The target is an archaeal MIP18 family-like domain-containing protein, possibly a single domain of the full chain.

Target sequence: MITKKDVVEALSQCKDPELDADIVNLGLIYGINVAEPGDVKITLTMTSAMCPVTSLILADAQLRLESIPNIGKVELELVWDPMWSPDMMSDEIKYRT

The starting design is a helical minibinder of 91 residues: QPHYTPRERRMYELAADVIDRLIDRIEQGSADAERLSRMAAVEEADVPPTFPEQARLLRAIAAVGPNNPRELRRLRRENRRRPREFRRAVQ

The predicted pose of the binder on its target:
């Protein structure tokens, strides 16, 4: 059985190289849906529409999720509403700079 | 002379992670070979020009199907090595 915890653990390995932080702590993950038989849909955004490595970050997330044992279909939906802001970062990384 | 900034090293590691996982998926004999080839081609375009070896690896992955396990092992070994510039101290 695939759980939201399994998904979050995989996504926590995915880093944004511009900000040197994982996409979960950056607040880029807007939604996680897990459905039978282990299909996963992620709603996420980026720190900027001008991010030069967006496709690499999306590919990293896709491939890591697809490597979860017994995973079904993986769908990533990139959205821009609401627009990301620094306030969405976790406290752990928000005040480090 | 090449001396990678921390940002450049992080970008290299992101691309290396993607390459390693693409190879893993192809080795699993995925029915998604065409999708993985397209993904490798898209990612080649995003590799910084200071990392020509990663661009070459992505081109090779796009060309290699699941039927060439010896070449996939070679590409993985190459991907897991880091450029000498990562280890070299600035003099």
């Amino acid at each position: 059985m695939i759980t939201k915890k399994d998904v979050v653990e995989a996504l926590s390995q995915c880093k944004d190289p511009e900000l040197d932080a994982d996409i979960v702590n950056l607040g880029l993950i807007y939604g996680i849906n897990v459905a039978e038989p282990g299909d996963v849909k992620i709603t996420l955004t980026m720190t900027s529409a001008m991010c030069p490595v967006t496709s690499l970050i999306l590919a990293d997330a896709q491939l890591r999720l697809e490597s979860i044992p017994n995973i079904g279909k993986v769908e990533l939906e990139l959205v821009w509403d609401p627009m990301w802001s620094p306030d969405m970062m976790s406290d752990e990384i928000k005040y480090r700079t | 002379q090449p001396h990678y900034t921390p940002r450049e090293r992080r970008m290299y590691e992101l691309a290396a992670d993607v390459i390693d996982r693409l190879i893993d998926r192809i080795e699993q004999g995925s029915a998604d070979a065409e999708r993985l080839s397209r993904m490798a081609a898209v990612e080649e375009a995003d590799v910084p020009p200071t990392f020509p070896e990663q661009a070459r690896l992505l081109r090779a992955i796009a060309a290699v199907g699941p039927n060439n396990p010896r070449e996939l092992r070679r590409l993985r070994r190459e991907n897991r090595r880091r450029p000498r510039e990562f280890r070299r101290a600035v003099q």

The site on the target is a helix running from T54 to S67, together with the loops that carry P17 and V53. These two residues form a hydrophobic surface with L56, A59 and L63, bordered by the charges of E18, D20, D60, R64 and E66. The binder lays its first two helices against it. All structures and outcomes here are computed predictions, and none comes from an experiment. Each mutant is compared with the parent sequence, meaning the best design up to that point.

The first mutant, L36->F in binder helix 2, is a far poorer predicted binder. The leucine rests against target L63, whereas with phenylalanine the model cannot place the binder with confidence. Both side chains are hydrophobic, so the size and rigidity of the ring are the likely difficulty.

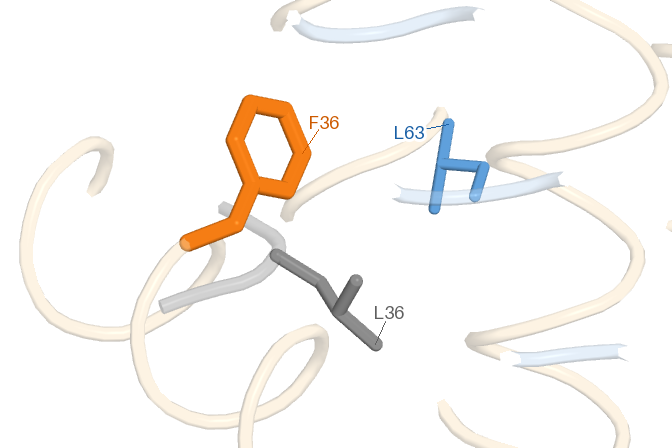
L36->F near target L63, with the mutant laid onto the parent's pose, the old side chain in gray, the new one in orange and the target in blue. In every panel, a dashed line is a polar contact in that particular model; only those that persist from model to model count as bonds in the text.

R10->H, in helix 1, is expected to give a much weaker binder. The arginine lies against target P17 and D20, hydrogen bonding to the backbone of the first and forming a salt bridge with the second. Histidine, shorter and mostly neutral, probably cannot do both jobs, and no reliable complex emerges.

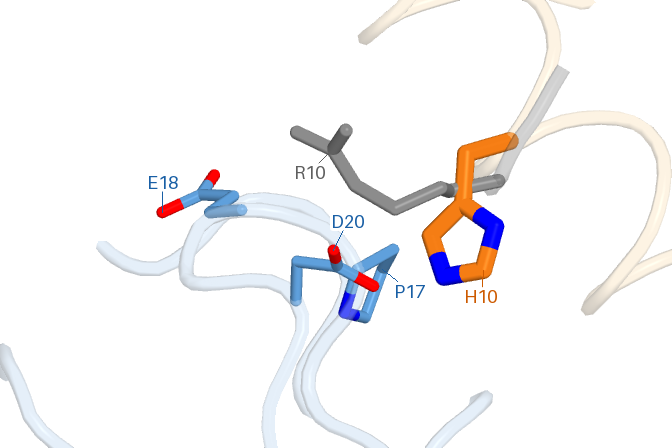
R10->H with target P17, E18 and D20.

One turn along, L14->E makes the design far less likely to bind, by the model. The leucine sits among target P17, L56 and D60, and the mutant has no trustworthy docking. A carboxylate here would presumably lose water against the nonpolar residues while being repelled by D60.

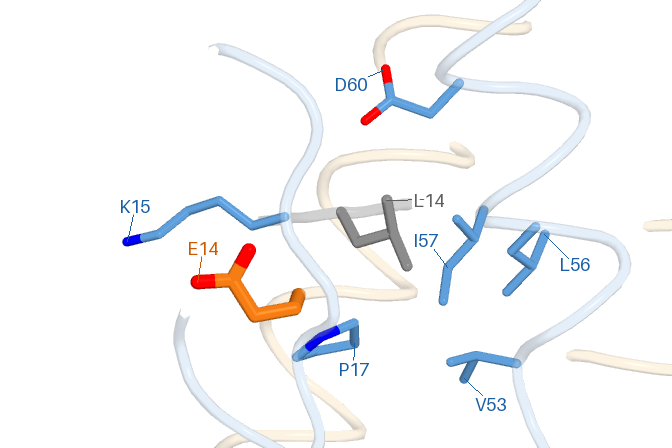
L14->E among target K15, P17, V53, L56, I57 and D60.

With R35->H in helix 2, predicted binding is about the same. The salt bridge to target E66 becomes a hydrogen bond, while binder V42 picks up target L56 and binder D46 picks up S55. The charge pair appears replaceable, but the parent sequence stays as it is.

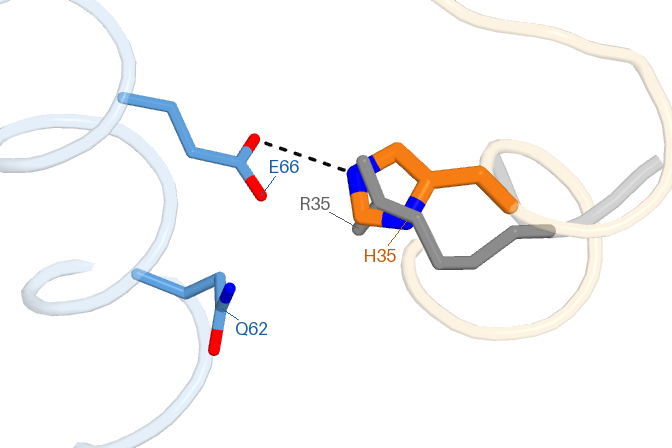
R35->H beside target Q62 and E66.

The helix 1 mutant R21->W is expected to be a far weaker binder. The arginine lies along target L63 and R64, despite sharing the latter's charge. Tryptophan removes that repulsion, yet the binder's placement becomes uncertain, which suggests that the broad indole is hard to accommodate.

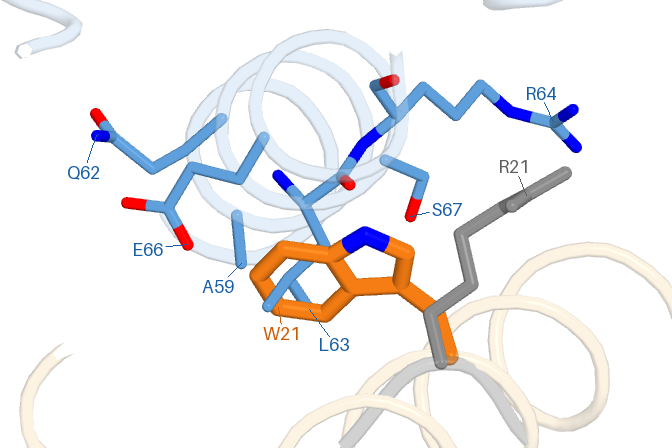
R21->W laid onto the parent's pose, near target residues including L63, R64 and S67.

V42->A, in helix 2, gives a better predicted binder and becomes the parent sequence. The valine only grazes target S55, and alanine makes no lasting contact, but binder D46 now settles against S55. Trimming the side chain may let this end of the helix sit more comfortably.

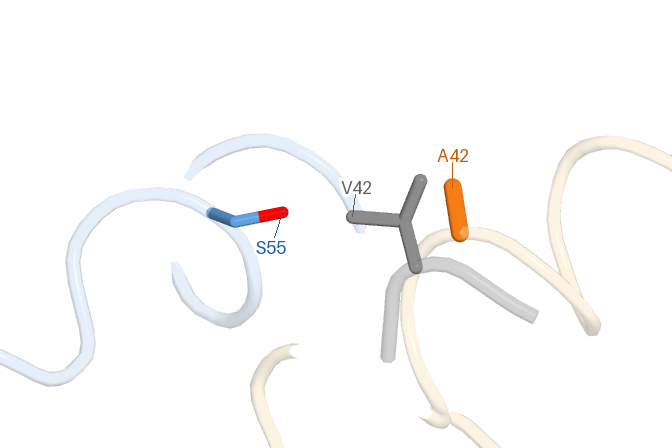
V42->A next to target S55.

Next door, E43->V makes binding more likely, by the model, and is also carried forward. The glutamate hydrogen bonds to target S55 and touches S55, L56 and A59, while valine touches only L56. Elsewhere, binder M39 gains target A59 and Q62, and binder D46 gains V53, although binder V18 loses A59. Replacing a charge on this largely nonpolar patch with a compact hydrophobe plausibly helps helix 2 to seat.

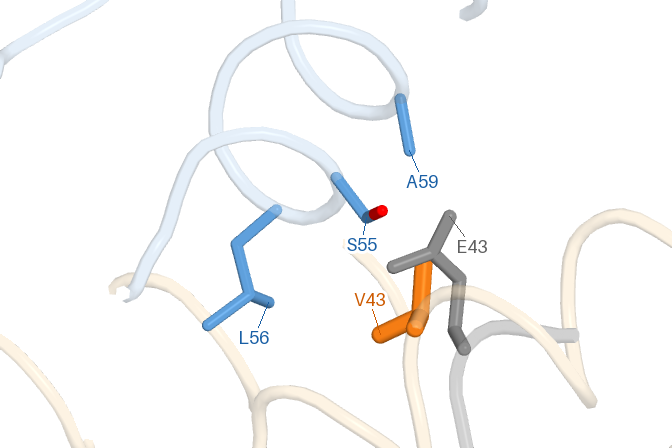
E43->V with target S55, L56 and A59.

R7->A, near the start of helix 1, leaves the expected binding strength essentially unchanged. The arginine's salt bridge to target E18 disappears, and alanine merely brushes P17 and E18, while binder M11 gains contact with target V53. An ion pair at the rim may be worth little because water competes for both charges. The edit is not kept.

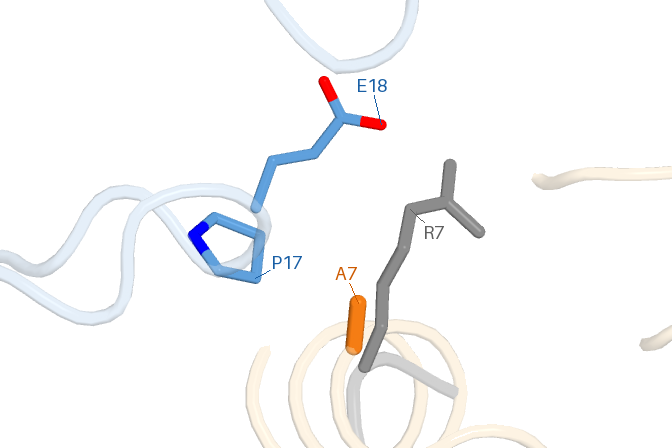
R7->A beside target P17 and E18.

The mutant D46->F, in helix 2, is a poorer predicted binder. The aspartate nestles against target P52, V53, S55 and L56, with hydrogen bonds to the backbone of T54 and S55 and to the S55 side chain. That suits the start of a helix, where backbone amides lack partners. Phenylalanine retains only a contact with S55 and seems too bulky for this niche, even though binder M11 gains target V53.

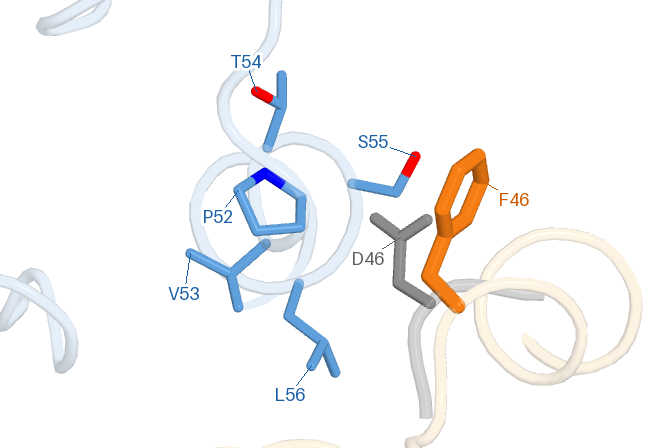
D46->F with target P52, V53, T54, S55 and L56.

Back in helix 1, R7->L is neither a better nor a poorer predicted binder, and the arginine stays. Leucine trades the salt bridge with target E18 for packing against P17 and E18. Taken with the alanine mutant, this suggests that the position asks little of its side chain.

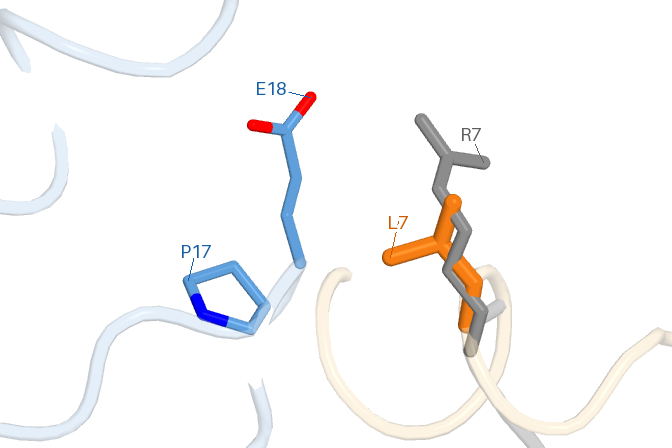
R7->L beside target P17 and E18.

R21->P is about as likely to bind as the parent sequence, by the model, and is not adopted. Proline keeps the contact with target L63 and sheds both the packing and the repulsion at R64, while binder V18 regains target A59. Proline usually strains a helix, so gains and costs may cancel. Although the tryptophan mutant has a different parent, the comparison points to its bulk as the problem, more than the loss of arginine.

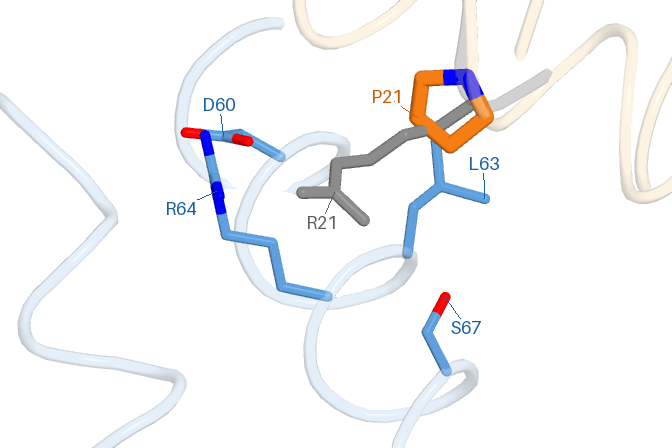
R21->P among target D60, L63, R64 and S67.

Expected binding also holds steady with R35->N in helix 2. The salt bridge to target E66 is lost, and asparagine finds no consistent partner in its place. As with histidine, the implication is that this peripheral pair adds little. The parent sequence is unchanged.

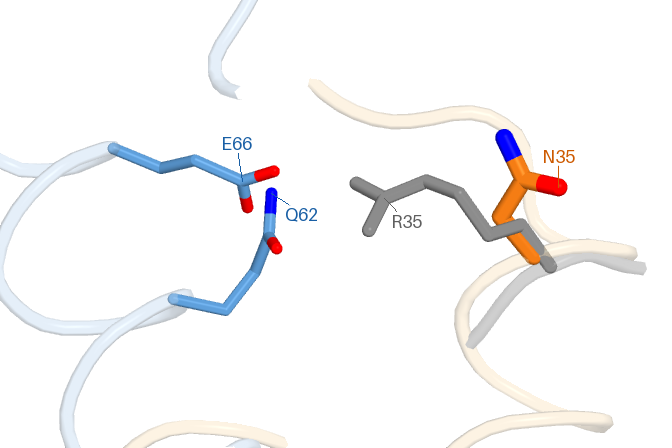
R35->N near target Q62 and E66.

V18->H, in the middle of the helix 1 binding face, yields a much poorer predicted binder. Valine fits against target L56 and D60, but with histidine the model finds no convincing arrangement of the two proteins. There is probably too little room for a larger, polar ring.

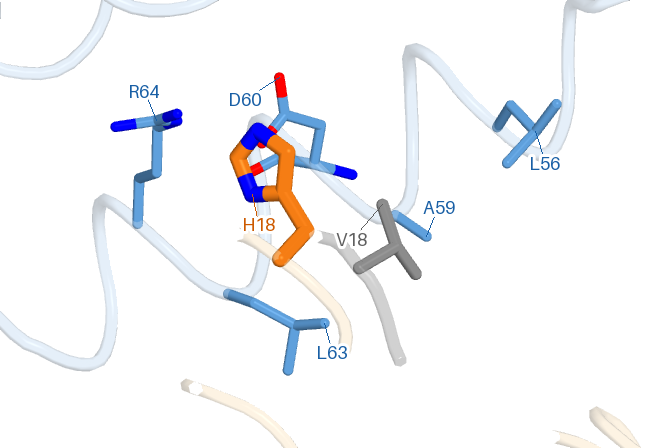
V18->H laid onto the parent's pose, with target L56, A59, D60, L63 and R64.

The mutant P83->L, in helix 4, is expected to be a stronger binder and becomes the parent sequence. Neither residue makes a persistent contact with the target. At the interface, binder M11 gains target V53, binder R25 gains L63, and binder D46 exchanges its hydrogen bond to the S55 side chain for one to the L56 backbone. Leucine may steady the fold by favoring a helix, but the contacts do not directly explain the result.

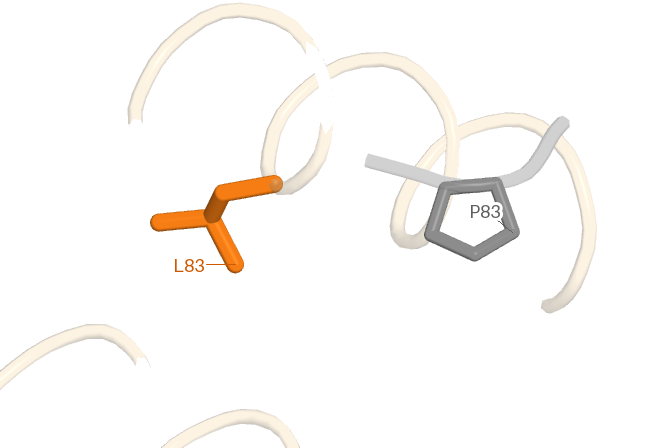
P83->L with the old binder laid onto the new pose and no target residue near enough to draw.

On this background, D46->T in helix 2 is an equally good predicted binder, more or less, and is not retained. The aspartate's hydrogen bonds to the target backbone at T54, S55 and L56 are lost, and threonine leans on V53 and L56. Those bonds therefore look dispensable when a small side chain can pack instead.

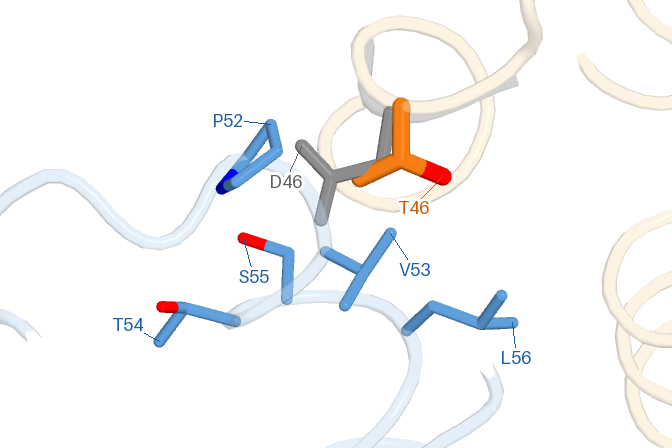
D46->T with target P52, V53, T54, S55 and L56.

D46->L makes the design less likely to bind, by the model. Leucine touches target V53, S55 and L56 without the backbone hydrogen bonds, and binder V18 loses its contact with target L56. Since threonine gives up the same bonds at no evident cost, the likelier cause is a larger, wholly nonpolar side chain, as with phenylalanine.

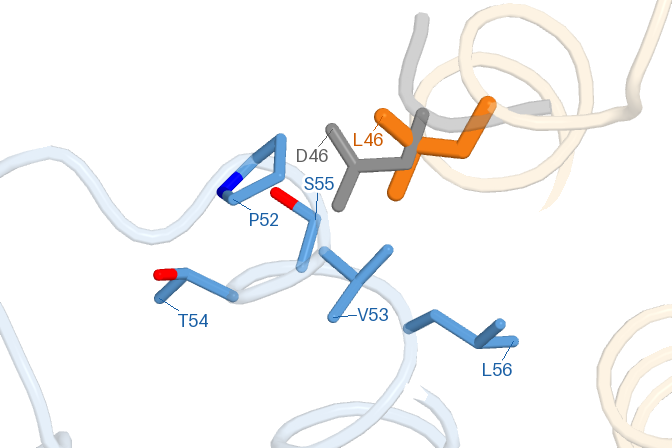
D46->L against the target stretch from P52 to L56.

The best design overall is V42->A/E43->V/P83->L, a far better predicted binder than the start, with a confidently modelled interface.

Final sequence: QPHYTPRERRMYELAADVIDRLIDRIEQGSADAERLSRMAAAVEADVPPTFPEQARLLRAIAAVGPNNPRELRRLRRENRRRLREFRRAVQ

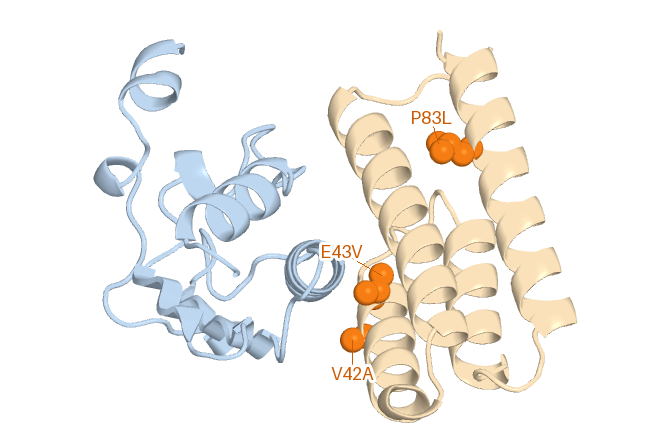
The final complex, with the target in pale blue, the binder in pale orange and the side chains of V42->A/E43->V/P83->L as orange spheres.

The predictions favor a binder that covers the target's P17, V53, L56 and L63 with aliphatic side chains of closely matched size. On helix 1, that means leucine at 14 and valine at 18, along with an arginine at 10 to reach target D20 and the P17 backbone. Binder M11, L22 and M39 extend the nonpolar surface, and binder D17 and R25 pair with target R64 and E66, though none of these is tested by an edit.

On helix 2, the model prefers leucine to phenylalanine at 36, a small alanine at 42, valine to glutamate at 43, and a short polar residue, aspartate or threonine, at 46. Away from the interface, it prefers leucine to proline at 83. The salt bridges from binder positions 7 and 35 appear optional. What the predictions disfavor is a negative charge at 14, histidine at 10 or 18, large aromatic rings at 21 or 36, and bulky hydrophobes at 46.